# A minibinder against a GspE N-terminal domain

The binder covers a strand edge on the target, a neighbouring loop bearing proline and phenylalanine, and the start of a helix flanked by charged residues. This surface belongs to the type II secretion system protein GspE N-terminal domain-containing protein from a Verrucomicrobiota bacterium. All structures and binding effects described here are computed predictions, not measurements.

Target sequence: MLPDNLTLGRLCVPFDLISRTIMVACCNPFDAAGRAAVQQSLDYTVSWYLARPAAIERTLHDVYRLEVRG

Starting binder: GPILAPIIDTGDEIIITASNADSPEEIIDILEEFFEREGIPFSYVLKEESEDKNAYIYKYHVNVDGKEHPLTIILLKN

Predicted complex (target, then binder):
């Protein structure tokens, strides 16, 4: 579970959970501070995946009912 | 469609892995979509083959916040 300022503000979205690893999509692979903040907010191991900004925005909207303006 | 490629941050570089016959152009296209939104330039440096010959290795530089950062894209052969 991630707060809105991490998902919308960093443009990332959790999309799967396998065992104790949560899989998170992002579009900025150089945002180490954002990745650290997300990892600190979770009691899971986080695996990071590159995805298109539009796909992340769609998932945030369709799955999490969040709207990205940016 | 959306491409989900693993990101590994070693602290010294960012490594993004594409599997099988996928080309690095798809990974670059994803990054270009974001980098164009943010005005972040990047450039191709070189292509090489891994020592075990199981992968092609593409290297780029990305200019983030006025500094160049290495980016490595690994295209796994099948």
């Amino acid at each position: 579970m991630l707060p809105d300022n991490l998902t919308l503000g960093r443009l990332c979205v959790p999309f799967d959970l396998i065992s104790r690893t949560i899989m998170v999509a992002c579009c900025n692979p150089f945002d180490a501070a954002g990745r650290a903040a997300v990892q600190q907010s979770l009691d899971y191991t986080v695996s990071w995946y590159l995805a298109r900004p539009a796909a992340i925005e769609r998932t945030l909207h369709d799955v999490y009912r969040l709207e990205v303006r940016g | 469609g959306p491409i989900l490629a693993p990101i590994i941050d070693t602290g010294d570089e960012i490594i993004i892995t594409a599997s099988n016959a996928d080309s690095p152009e798809e990974i670059i296209d994803i990054l270009e979509e974001f980098f164009e939104r943010e005005g972040i330039p990047f450039s191709y440096v070189l292509k090489e083959e891994s020592e075990d010959k199981n992968a092609y290795i593409y290297k780029y530089h990305v200019n983030v916040d006025g500094k160049e950062h290495p980016l490595t894209i690994i295209l796994l052969k099948n």

Each variant is made from, and compared with, the current lead, initially the starting binder.

## Binder strand 1 and helix 1

L4F with I7S is predicted to impair binding. In the current lead, these strand 1 residues lie along the target, binder L4 against target F15 and Y49, and binder I7 against target P29, W48, Y49 and L50. The variant cannot be placed reliably. Serine may be too small and polar for this patch, though L4F could contribute.

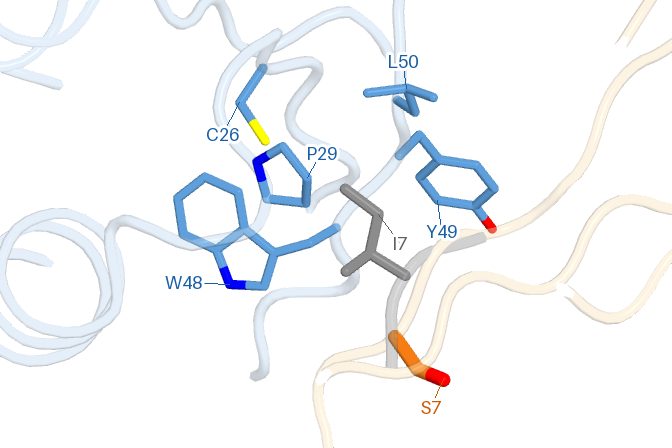
I7S overlaid on the earlier pose near target P29, W48, Y49 and L50, with the old side chain gray, the new one orange and target residues blue. These views use one predicted model apiece and draw its polar contacts as dashes; only those that persist from model to model count as bonds in the text.

With I16K and I30Q, predicted affinity falls sharply. Binder I16, in strand 2, normally touches target P29 and L50, while binder I30, in helix 1, meets target L50, A51 and R52. No dependable complex emerges, plausibly because burying charged or polar groups around a leucine is costly.

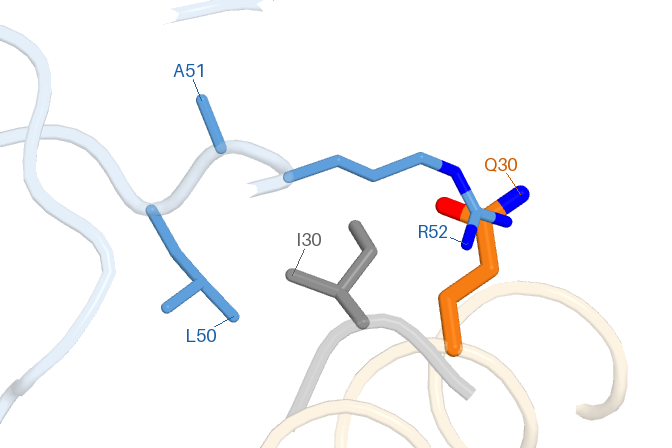
I30Q overlaid on the earlier pose beside target L50, A51 and R52.

The variant G1A, I3A, I7G, L31A scores far below the current lead. Binder G1 and I3 only graze the target, whereas binder I7 and L31 both cover target P29 and L50. Trimming that pair is the likelier reason the binding mode becomes uncertain, and glycine may also loosen the strand.

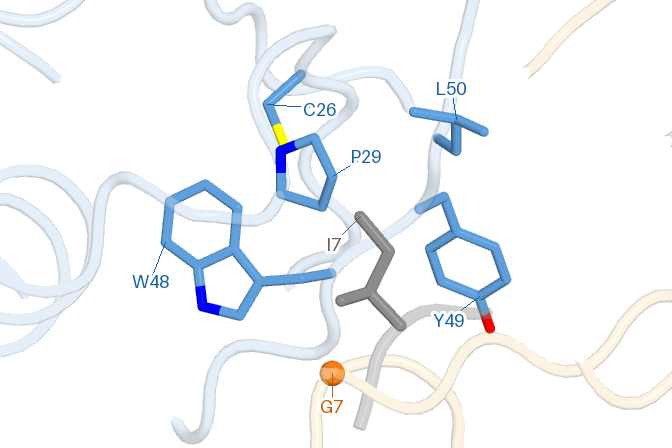
I7G overlaid on the earlier pose near target P29, W48, Y49 and L50.

P6K with E33V is predicted to improve binding, and this variant becomes the current lead. Binder K6 rests on target Y49, as proline did. Binder V33 still touches target P53 but gives up the salt bridge to target R52. Proline generally fits strands poorly, so its removal may help, but neither replacement is tested alone.

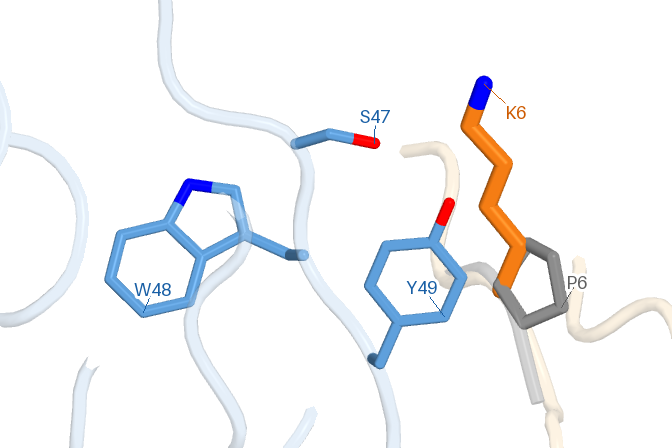
P6K beside target S47, W48 and Y49.

With I7V, V33E, F34Y and N63T, predicted affinity rises, and all four pass into the current lead alongside K6. Binder V7 keeps isoleucine's contacts, including the backbone hydrogen bond to target W48. Binder E33 regains the salt bridge to target R52, and binder Y34 reaches target L11 in addition to C27, N28 and P53. Binder T63 makes no lasting contact, and binder I16 loses target P29. The restored charge pair and tyrosine's longer reach are both possible contributors.

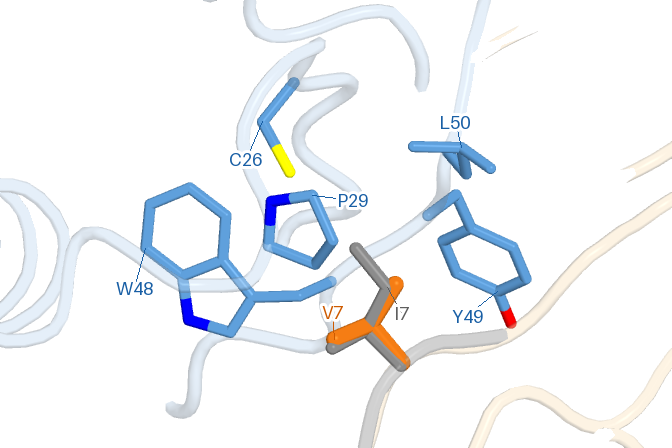
I7V among target P29, W48, Y49 and L50.

## Around the target's C27–F30 loop

Combining I27V, L31M, Y34V and V64I is predicted to impair binding severely. Binder M31 keeps target L50 but loses P29, and binder V34 no longer reaches target L11. Binder position 27 still only brushes target L50, and position 64 stays on target F30. Elsewhere, binder F35 and H69 lose target N28 and F30, respectively. Thinner coverage of the loop may outweigh new contacts made by binder P2 and I16.

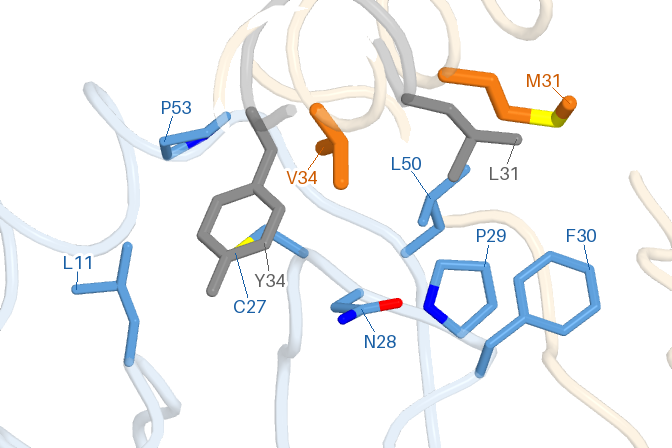
Y34V and L31M with target L11, the C27–F30 loop, L50 and P53.

A variant carrying I14F, I27V, I30L and F35Y scores below the current lead. Binder F14 retains target F30 but loses P29. Binder Y35 gains a hydrogen bond to target N28, yet both it and binder L71 come off target F30. Binder positions 27 and 30 keep their partners. The new polar contact may not repay the lost nonpolar packing.

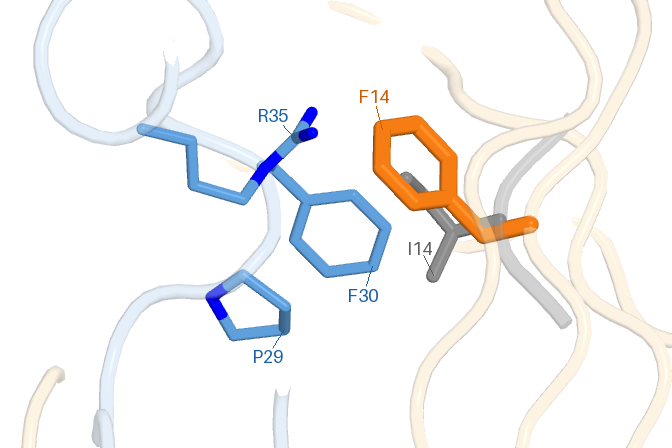
I14F near target P29, F30 and R35.

## The strand pairing and the periphery

T17I with D22K leaves predicted affinity about level, and neither is kept. Neither binder position, in strand 2 and a loop respectively, steadily touches the target before or after. Binder L4 gains contact with target F15 and binder K6 hydrogen-bonds to target S47, without evident benefit.

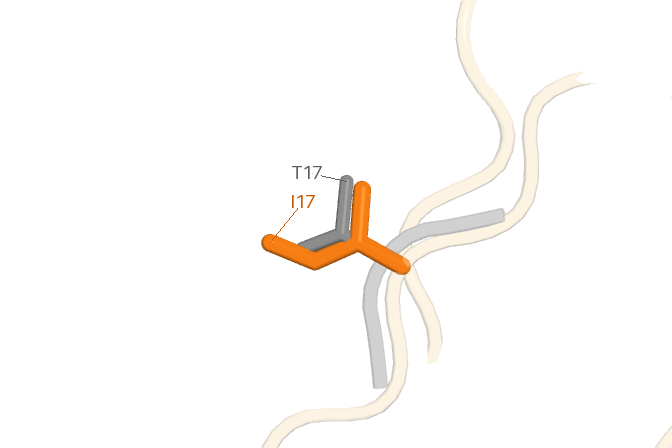
T17I, with no target residue close enough to draw.

The variant V7I, Y34F, K59R, K67E scores about the same as the current lead, which stays. Binder I7 matches valine's contacts, binder F34 loses target L11, and binder positions 59 and 67 remain off the interface. Reverting positions 7 and 34 at no apparent cost suggests that each accepts either residue, and that the earlier gain may owe more to V33E.

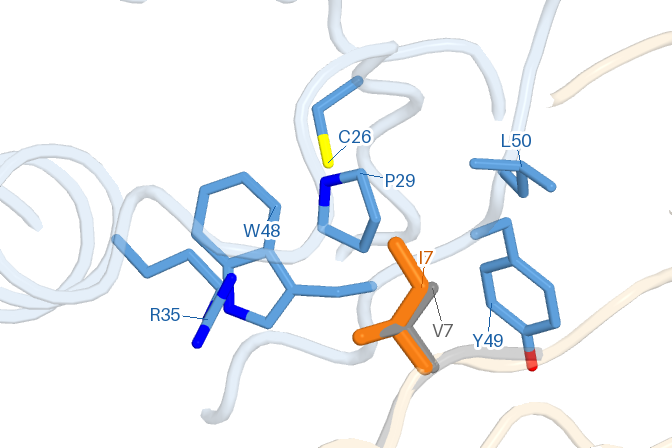
V7I with target P29, R35, W48, Y49 and L50.

With A5G and H69V, predicted affinity falls. Binder G5 keeps the backbone hydrogen bond to target L50, and binder V69 still meets target F30. Other contacts rearrange: binder I3 settles on target F15 and Y49, binder L4 trades target Y49 for a backbone bond to L50, and binder E33 and Y34 lose target P53 and L11, respectively. Glycine's flexibility could be responsible, but H69V cannot be excluded.

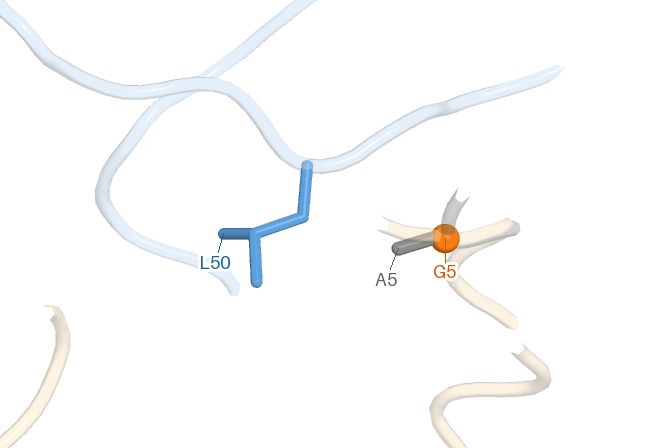
A5G beside target L50.

Together, A5R, V7F, D29Y and R37W are predicted to impair binding greatly. In the current lead, binder A5 and V7 pair with the target strand, binder D29 skims target R52, and binder R37 forms a salt bridge with target E57. The variant has no trustworthy placement. Bulky side chains may crowd the pairing, and tryptophan cannot supply arginine's charge.

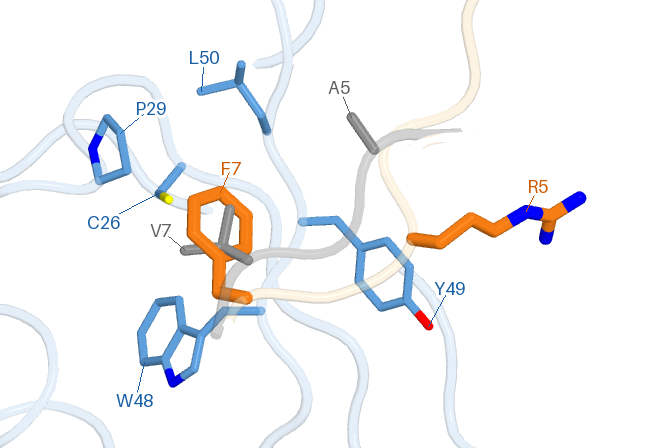
V7F and A5R overlaid on the earlier pose near target P29, W48, Y49 and L50.

I30L with R37Y scores below the current lead. Binder L30 touches target L50 and R52 as isoleucine does, but binder Y37 loses both target P53 and the salt bridge to E57. Binder Y34 also slips off target L11. Losing arginine is the more visible explanation, although leucine's different shape may matter too.

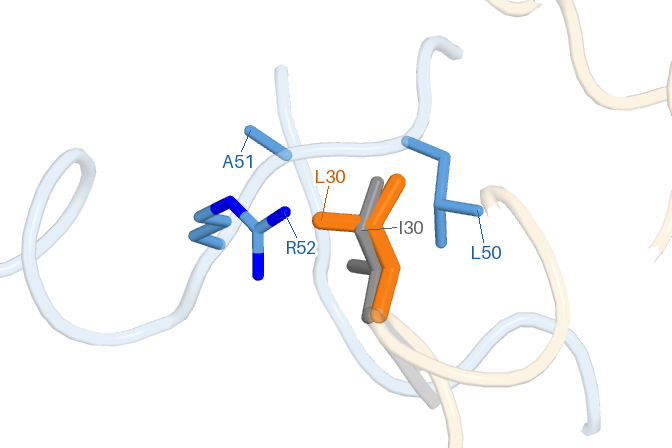
I30L beside target L50, A51 and R52.

V7I, T17I, K47E and H61N leave predicted binding essentially unchanged and are not carried forward. Binder I7 again reproduces valine's packing and backbone bond to target W48, while the other replaced positions have no stable target contact either way. Both of these β-branched residues, which generally favor strands, appear to suit position 7.

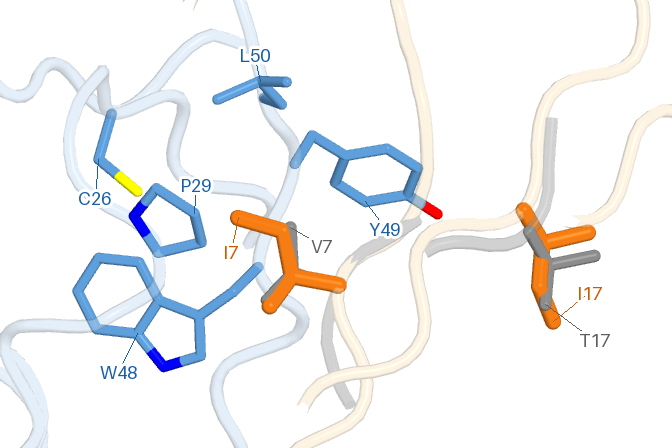
V7I and T17I, with target P29, W48, Y49 and L50.

With L4W, A5K, K6L and V7Y, predicted affinity falls steeply. This binder stretch normally covers target Y49 and hydrogen-bonds to the backbone of target W48 and L50. The binder now sits differently, and of the replaced residues only L6 even brushes the target, at L50. The larger side chains probably cannot fit the original pairing.

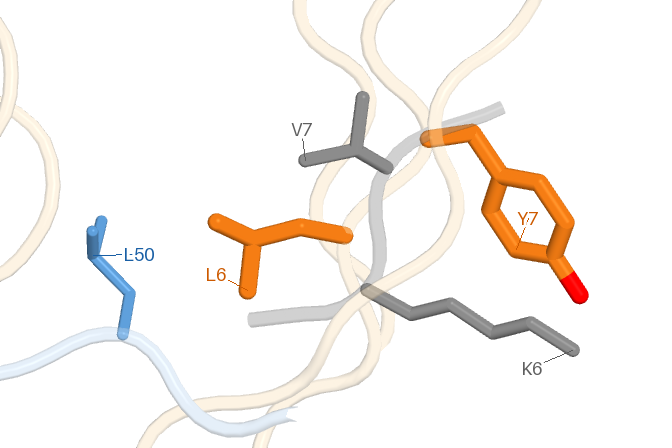
V7Y and K6L near target L50, with the old binder overlaid on the new pose.

T17I with E32I scores roughly level with the current lead, so neither is adopted. Binder positions 17 and 32 lack steady target contacts with either side chain. A few contacts appear elsewhere, including binder I16 on target L50, but extra hydrophobicity away from the interface seems to offer nothing.

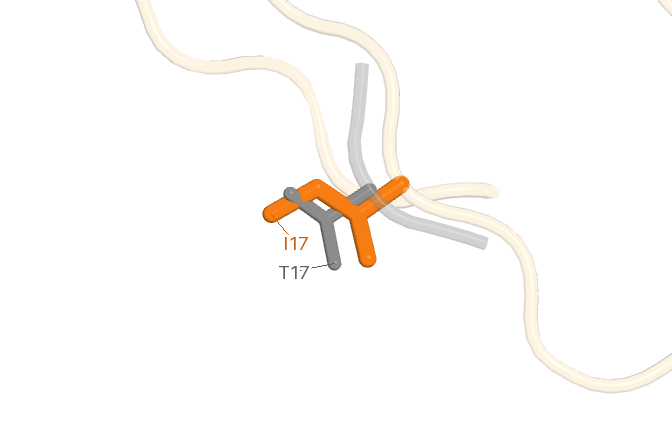
T17I, with no target residue near enough to show.

## The F30 patch and the strand edge

The set L4I, F35Y, V62Y, V64D is predicted to impair binding. Binder I4 stays on target Y49, binder Y35 and Y62 stay on target F30, and Y35 adds a hydrogen bond to target N28. Binder D64, however, leaves target F30, as might be expected of a carboxylate beside a nonpolar ring. Binder I14 also loses target P29, and binder R37 loses target P53 and E57, so the cost may be spread out.

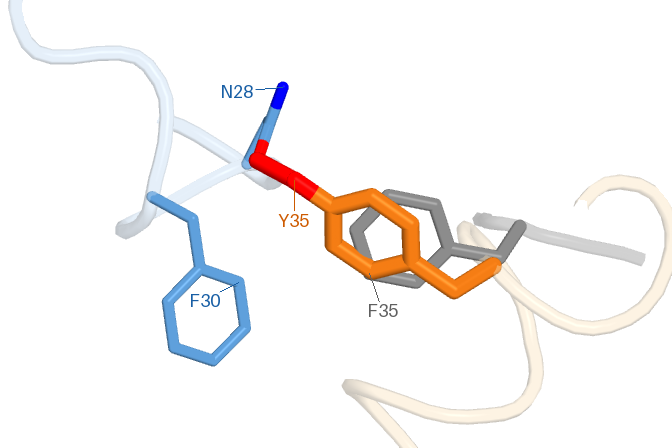
F35Y beside target N28 and F30.

A variant with K6I, Y34L, F35N and L71P scores far below the current lead. It removes the binder's aromatic rings from beside target N28, alters a partner of target Y49, and puts proline into strand 5 where leucine meets target F30. No reliable arrangement is found, perhaps because both the packing and the binder's own sheet suffer.

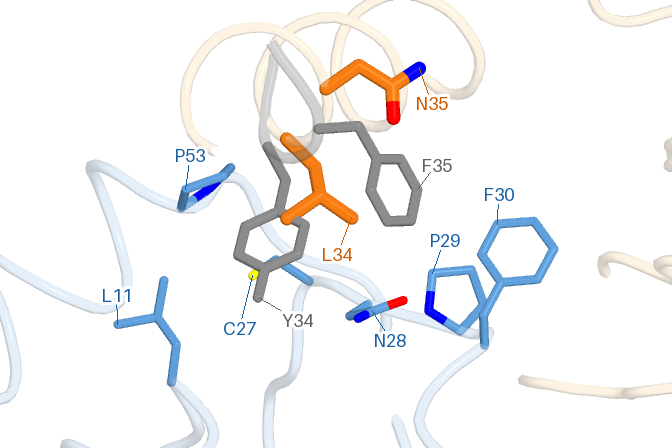
Y34L and F35N overlaid on the earlier pose near target L11, C27–F30 and P53.

With L4N, K6E, V7R and H69L, predicted affinity falls a long way. The binder shifts: its E6 takes over from A5 the backbone bond to target L50, and its R7 touches only target Y49, losing the bond to W48. Binder N4 leaves target Y49, binder L69 leaves target F30, and binder D9 loses its salt bridge to target R35. The strand seems to slip out of register, possibly to avoid burying arginine.

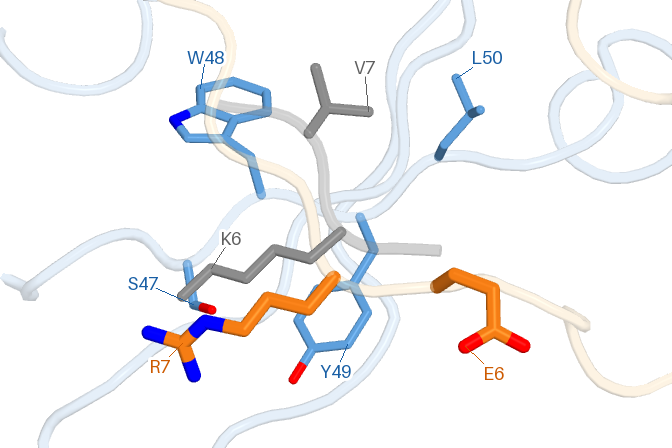
V7R and K6E near target S47–L50, with the old binder overlaid on the new pose.

## The whole interface

The best design overall carries P6K, I7V, F34Y and N63T, with E33 restored. It scores far above the starting binder, and its interface is predicted with confidence.

Final binder: GPILAKVIDTGDEIIITASNADSPEEIIDILEEYFEREGIPFSYVLKEESEDKNAYIYKYHVTVDGKEHPLTIILLKN

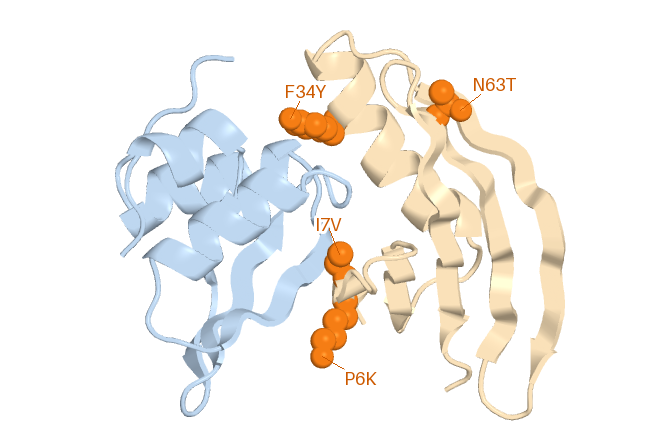
The final complex, with the target pale blue, the binder pale orange and side chains that differ from the start as orange spheres.

The predictions favor a binder strand whose positions 5 and 7 pair with the backbone of target L50 and W48. Valine or isoleucine suits position 7, alongside leucine at 4, alanine at 5 and lysine at 6. They also favor nonpolar cover: binder I14, I30 and L31 around target P29 and L50, tyrosine or phenylalanine at binder position 34, and binder F35, V62, V64, H69 and L71 around target F30. Charges are best placed where they have partners, with binder D9, E33 and R37 facing target R35, R52 and E57.

Because replacements come in groups, the warnings for single positions are inferences. The predictions argue against tiny, polar, charged or aromatic residues at binder position 7, polar residues in the hydrophobic patches, smaller side chains at 34, and removing arginine from 37. Both variants that add a hydrogen bond through Y35 give up packing elsewhere and score lower, so preserving the nonpolar fit appears to come first.